The target was a PRD domain-containing protein from Clostridia, possibly just one domain of the full protein. Its site was a largely helical surface where exposed hydrophobic side chains lay among charged and polar ones.

Target sequence: MDSEILERLEILHTSGQISEQDKDRTIKAINYLENKLKIKVEKEMGGMFATHLAKALSRIACNEAIEESSEEAEVAVREHPEILREAEILFEDTLGIKDVPKGEINFIAMYMNLLLNS

The starting design, a 72-residue minibinder that met the site with two helices: MKKKKRKKKLKKALIKLDKLEQKLLKFLKKLLKELNADGDDDPVEAIKIVPEFIDYVERIAAIAIFMYVKAQ

Backbone model:
Amino acid sequence: MDSEILERLEILHTSGQISEQDKDRTIKAINYLENKLKIKVEKEMGGMFATHLAKALSRIACNEAIEESSEEAEVAVREHPEILREAEILFEDTLGIKDVPKGEINFIAMYMNLLLNS
Amino acid sequence: MKKKKRKKKLKKALIKLDKLEQKLLKFLKKLLKELNADGDDDPVEAIKIVPEFIDYVERIAAIAIFMYVKAQ
């Protein structure tokens, strides 16, 4: 994993923005995406993805998850059902997190689309 | 339709946003290091403000990513 991404996650952890578990789950997710989807989580936008995935995991763990997806995000995600399914698999199977609200799933799916198609 | 040009501009904006977020986090790291050097003036407020900026970056990124995905 890119050392810059690890540094961002460490800063988030030491500043109290994420838990150790949130950091470990973010690392696991990024490794999974790189191995299965062949995404290089690159420094240019990969660091931002890592930061925002970690904060999403923190929200979920703290019962502060973004429940609702915007209508625009729902439309955008619907056009890429394969990416939406991969985001669902990431949370449920890879991270073992069930019942993740639509707002968080769609956010991560759009991010994965960015990384795959940029 | 100018999808490729709009997409390229959005990608460049997202890259700049990523670099801004990196700088904010490195700044927070420096603030935390200065706290360990005793008796800093108002480091607690600065520590609280930086996470809020990261949250704003997240919200801005969501909009830009949505627009990027739609331009495909």

All structures and effects on binding described here came from a prediction model, not from laboratory measurement.

For the candidate carrying E21Y and Y68W, predicted association was strongly disfavored relative to the starting design. In the binder's first helix, Glu21 had formed a salt bridge with target Arg8 and hydrogen bonds to Thr51 and His52; tyrosine merely rested against Thr51. In the second helix, Trp68 still touched target Leu114 but lacked Tyr68's hydrogen bond to the Asn117 backbone. Either substitution could have contributed.

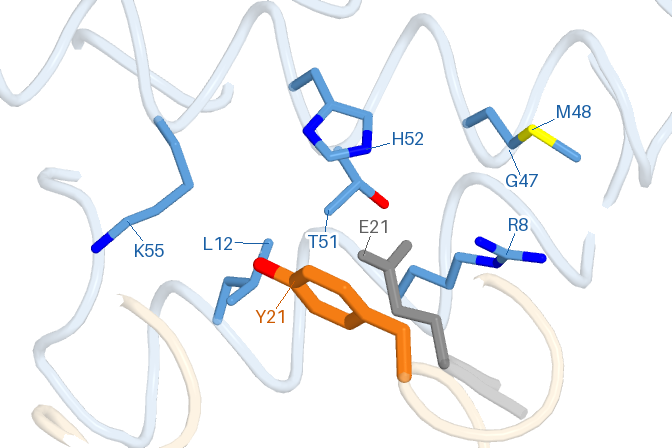
E21Y near target Arg8, Thr51 and His52, with the old side chain gray, the new one orange and target residues blue. Only one of the repeated predictions is pictured each time, with dashes for its possible hydrogen bonds; the text counts only contacts that most of the models share.

My read on L25R with E58A was a large predicted loss in affinity. The model could not place this binder reliably. Its Leu25 had nestled against target Arg8, Ile11 and Leu12, while its Glu58 had paired with target Arg59. Adding charge to a greasy contact and removing a salt bridge were both plausible causes.

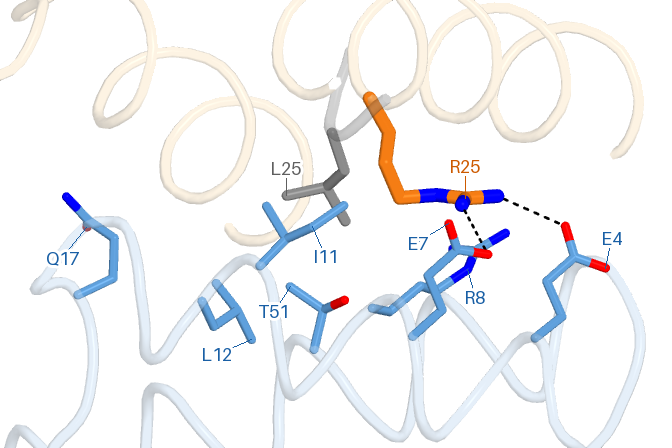
L25R near target Arg8, Ile11 and Leu12.

The E21Y and Q72S candidate looked like a big step backward in the prediction, again with no dependable binding geometry. Besides replacing the binder's Glu21, it shortened its terminal Gln72, which had hydrogen-bonded to target Asn113.

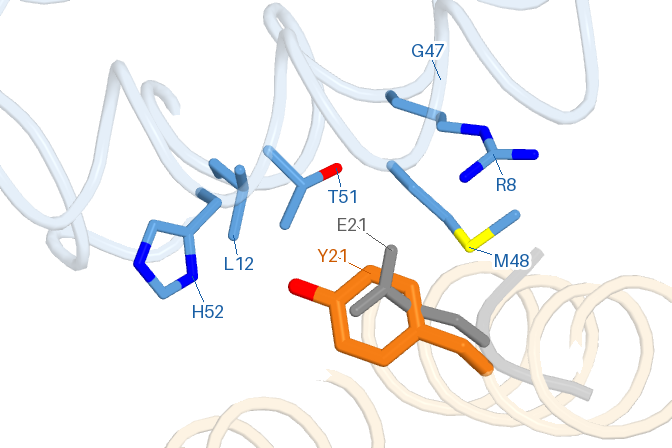
E21Y near target Arg8, Met48, Thr51 and His52.

With Y68F alone, modelled association was favored over the starting design, making this the current lead. Phenylalanine gave up the hydrogen bond to the target's Asn117 backbone but lay against Leu114, Asn117 and Ser118. The binder's neighboring Val69 also picked up target Ala76 and Met110. I inferred that close packing mattered more here than the hydroxyl.

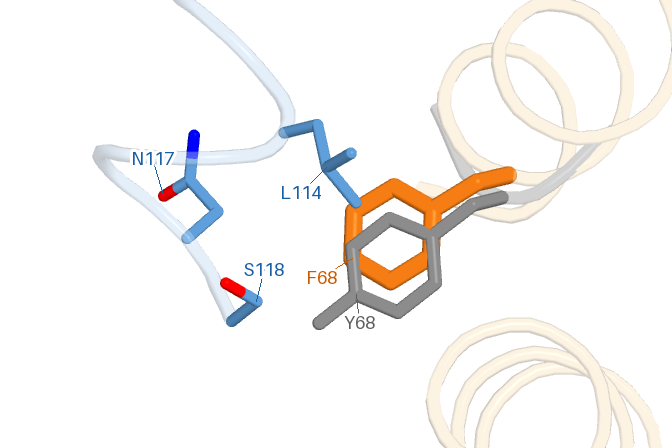
Y68F beside target Leu114, Asn117 and Ser118.

I read D18E as probably a large loss in affinity against the current lead, going by the model. The binder's Asp18 had bridged to target Arg8 while hydrogen-bonding to the backbone of Met45 and Met48. Glutamate kept the salt bridge but lost the Met45 bond, and binder Gln22 came away from target Glu4 and Arg8. The extra methylene seemed too much for this spacing.

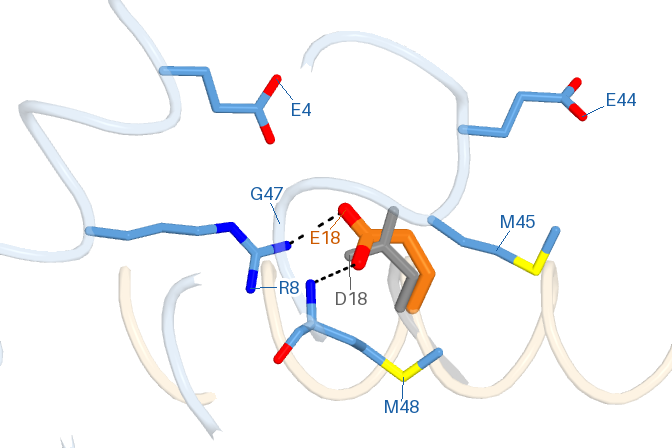
D18E among target Arg8, Glu44, Met45 and Met48.

Honestly, A61M looked like a major step backward in computed binding. Alanine in the binder's second helix had touched target Met48, and methionine reached His52 as well. However, binder Leu17 lost target Met48, and binder Leu14 and Asp18 lost contacts with target Met45, suggesting that the added bulk disturbed the first helix.

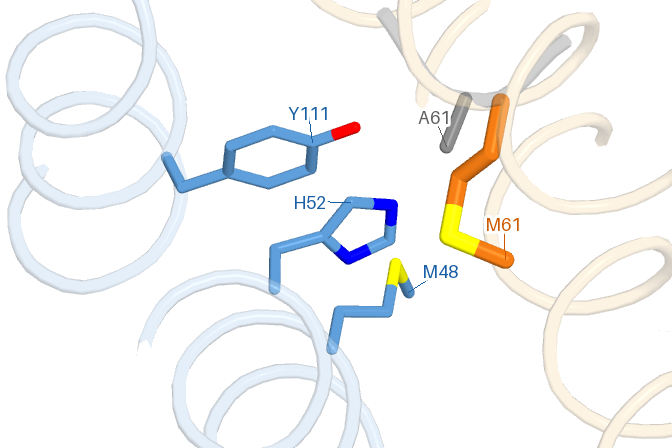
A61M near target Met48, His52 and Tyr111.

For the candidate carrying P51I and F66L, predicted association was favored, and it became the current lead, with Y68F retained. Binder Ile51 touched target Gln17 as proline had, while Leu66 kept target Glu72, Ala73 and Met110 but released Ala76. A salt bridge appeared between binder Lys70 and target Glu72. Removing proline may have steadied the second helix, or the smaller leucine may have let it settle; neither substitution was tested alone.

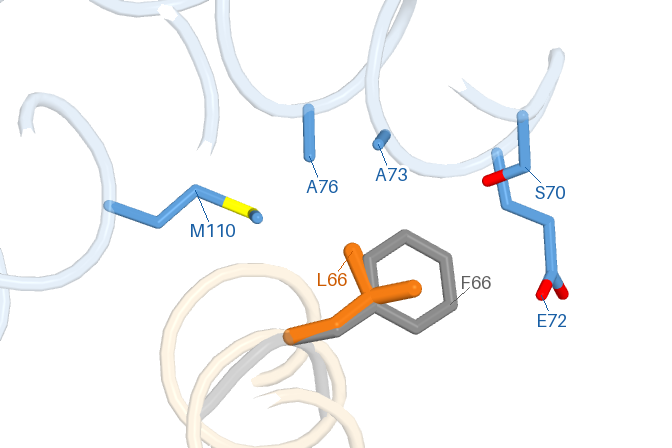
F66L beside target Glu72, Ala73, Ala76 and Met110.

My read on D18E with A61M was a steep drop in predicted affinity. Binder Glu18 held the salt bridge to target Arg8 but not the hydrogen bond to the Met48 backbone, and Met61 again reached target His52. The binder's Leu17 and Glu21 both lost target Met48, consistent with crowding there.

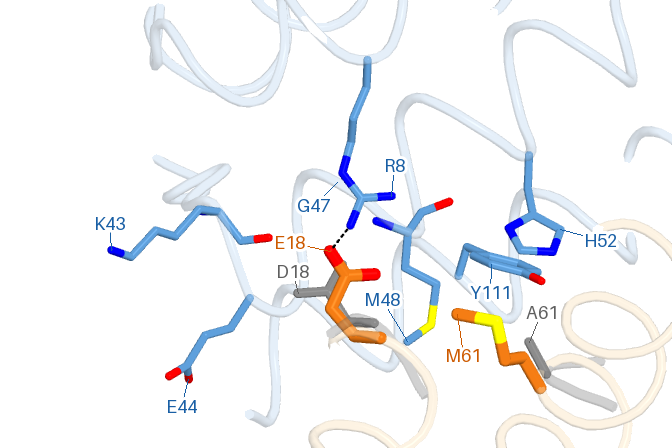
D18E and A61M around target Arg8, Met48 and His52.

Tried alone on the current lead, A61M looked like a step backward in the model. As before, methionine added target His52 while binder Leu17 lost Met48. The gap at this position apparently suited a small residue in both backgrounds.

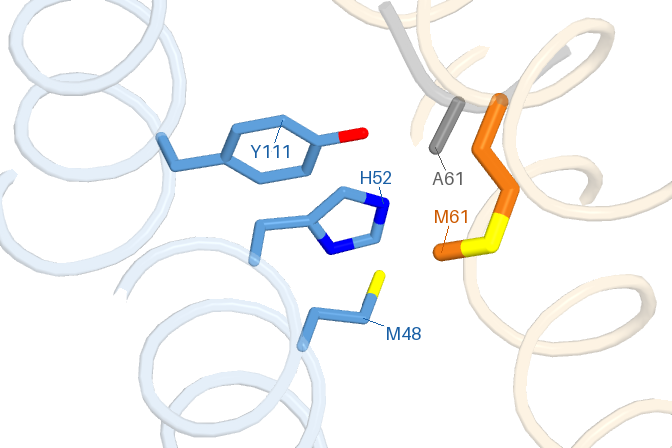
A61M beside target Met48 and His52.

With E21Y and Q22K, computed association was disfavored relative to the current lead. Binder Lys22 gained a salt bridge to target Glu4 but gave up glutamine's contact with Arg8. Tyr21 hydrogen-bonded to target Thr51 while losing Arg8, Met48 and His52. The new charge pair did not appear to offset those losses.

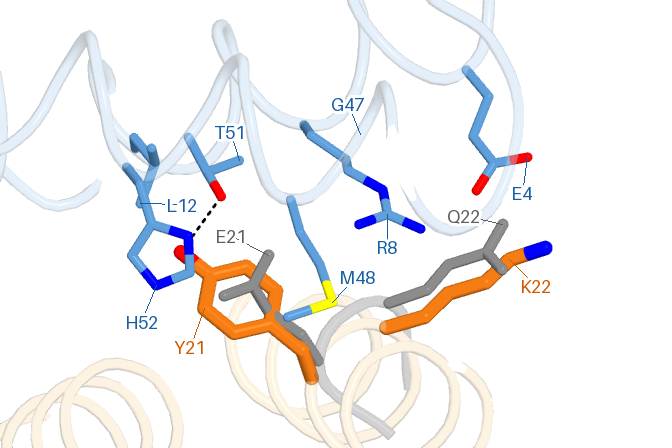
E21Y and Q22K near target Glu4, Arg8, Thr51 and His52.

My read on V57L was probably no real difference in predicted affinity, so the current lead stayed. Valine in the binder's second helix had only grazed target Met48 and His52, and leucine just brushed His52. Binder Ala61 lost target Met48, at no evident cost.

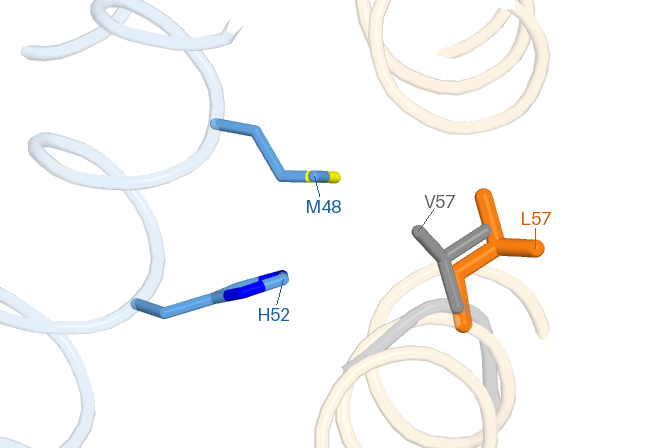
V57L near target Met48 and His52.

By itself, E21Y looked like a setback for modelled binding. Tyrosine kept target Met48 and the Thr51 hydrogen bond, but lost the Arg8 salt bridge and the His52 hydrogen bond. Every candidate with binder Tyr21 had fared worse, and this one isolated the substitution, suggesting that a neutral ring could not replace a carboxylate linking several polar partners.

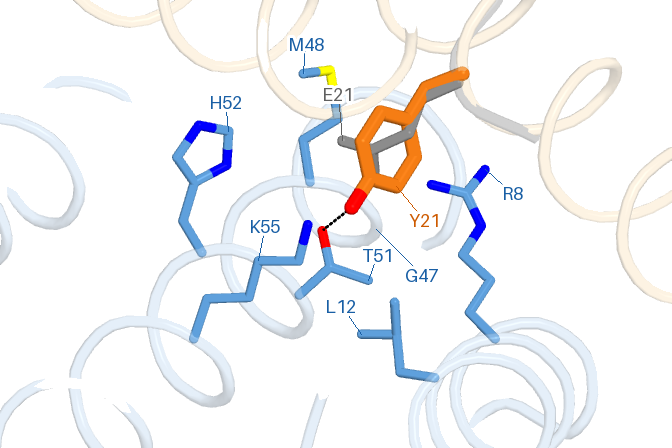
E21Y among target Arg8, Met48, Thr51 and His52.

For D18E with A62D, predicted association was disfavored relative to the current lead. Binder Ala62 had simply touched target Phe107; aspartate added hydrogen bonds to His52 and Tyr111. Glu18 retained target Arg8 but lost Met45, and binder Glu21 lost its hydrogen bond to target Thr51. The drop was milder than with the other D18E candidates, though the different backgrounds and partner substitutions left Asp62's role uncertain.

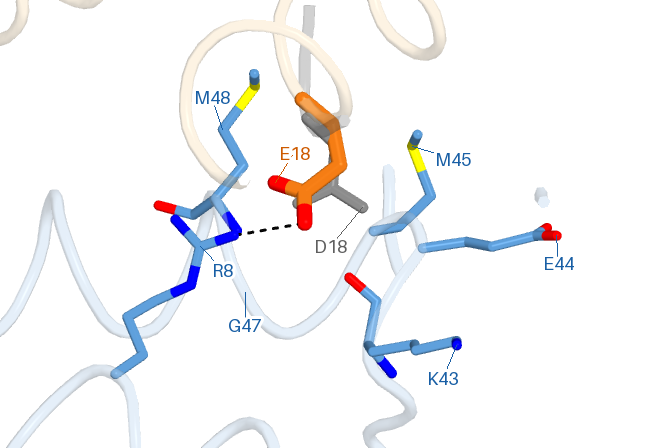
D18E near target Arg8, Glu44, Gly47 and Met48.

I read I51L with L66Y as a large loss in expected affinity. Binder Leu51 still touched target Gln17, but Tyr66 traded target Ala73 and Met110 for Ala76, and binder Glu58 lost target Phe107. The larger, more polar ring may have shifted the helix, although I51L could not be excluded as a cause.

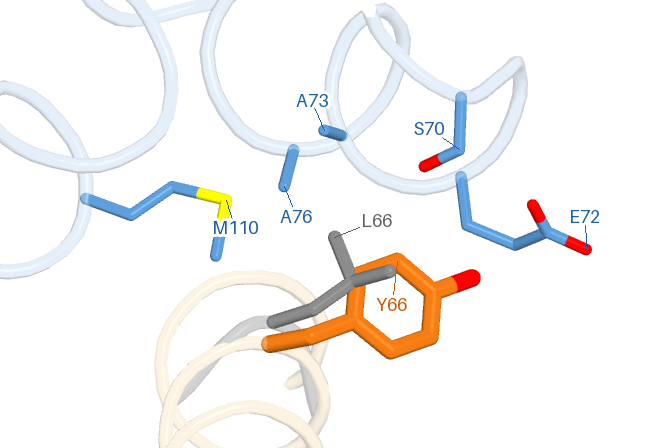
L66Y near target Glu72, Ala73, Ala76 and Met110.

Honestly, L25M looked far worse than the current lead in the prediction. Methionine touched the same target residues as leucine: Arg8, Ile11 and Leu12. Elsewhere, binder Asp18 lost a hydrogen bond to target Arg8, and binder Phe68 lost target Asn117. Leucine's branched shape may have fitted better, but the contacts did not explain so large a drop.

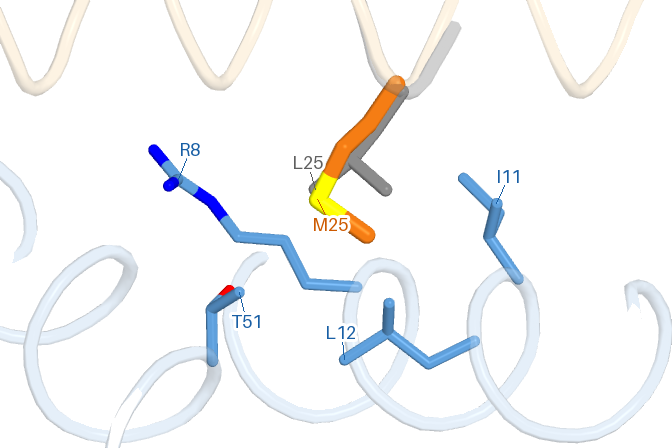
L25M against target Arg8, Ile11 and Leu12.

With E58D, modelled association was disfavored relative to the current lead. Binder Glu58 had lain along target His52 and Phe107 and reached Arg59. Aspartate stayed by His52 but paired with target Lys55 instead, losing Phe107 and Arg59. Reach evidently mattered as well as charge.

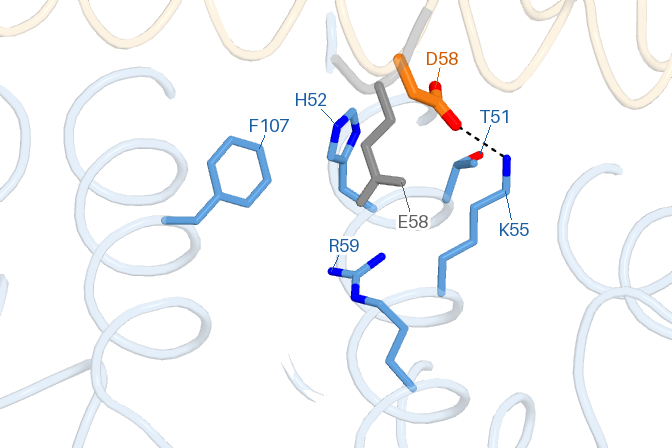
E58D near target His52, Lys55, Arg59 and Phe107.

My read on I51V with K70H was a probable loss in computed affinity. Binder Val51 kept target Gln17, but His70 made no lasting contact where lysine had paired with target Glu72. That lost salt bridge was the likelier explanation, since histidine is shorter and mostly uncharged, though the two effects were not separated.

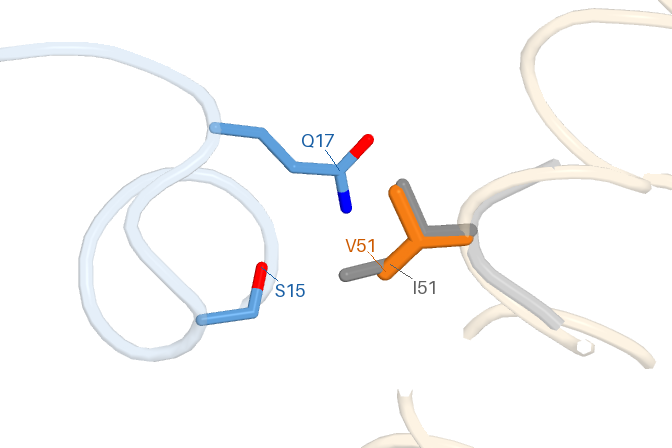
I51V near target Ser15 and Gln17.

The E58W candidate looked like a big step backward in predicted binding. Tryptophan spread over target Met48, His52, Tyr111 and Leu114 but abandoned Arg59 and Phe107, and binder Asp55 lost its salt bridge to target Lys55. Like alanine and aspartate here, it could not offer a long acidic side chain, which I took to be what this spot preferred.

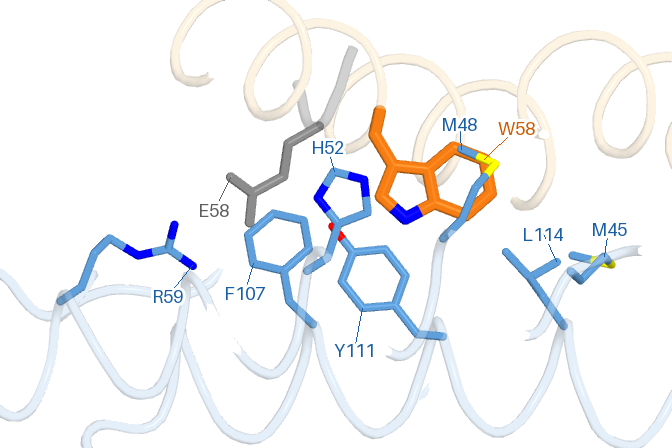
E58W among target Met48, His52, Arg59, Phe107, Tyr111 and Leu114.

The best design overall carried P51I, F66L and Y68F. It was predicted to bind far better than the starting design, and its interface was modelled with confidence.

Final sequence: MKKKKRKKKLKKALIKLDKLEQKLLKFLKKLLKELNADGDDDPVEAIKIVIEFIDYVERIAAIAILMFVKAQ

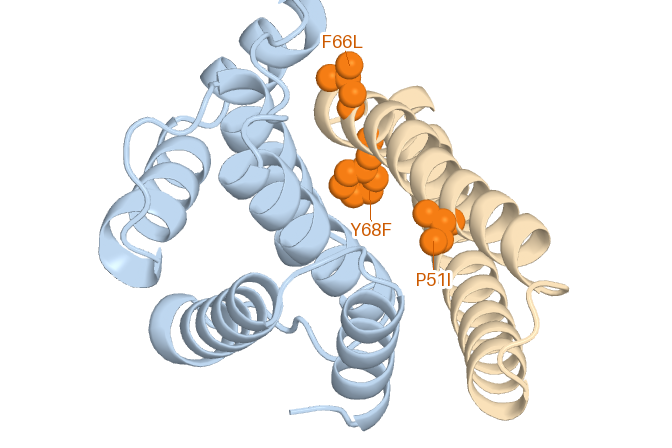
The whole final complex, with the target pale blue, the binder pale orange and side chains that differ from the start as orange spheres.

For this target, the predictions favored acidic side chains of the right length at the core of the interface: binder Asp18 between target Arg8 and the Met48 backbone, binder Glu21 linking target Arg8, Thr51 and His52, and binder Glu58 reaching past target Phe107 to Arg59. They also favored binder Leu25 against target Ile11 and Leu12, a small Ala61 beside target Met48, and Phe68 against target Leu114. Binder Ile51, Leu66 and Lys70, the last paired with target Glu72, were supported only in combination, while position 57 tolerated valine or leucine. The predictions argued against changing the length of those acids, replacing Glu21 or Glu58 with aromatics, or putting methionine at binder position 25 or 61, even where a substitution kept its contacts or added new ones.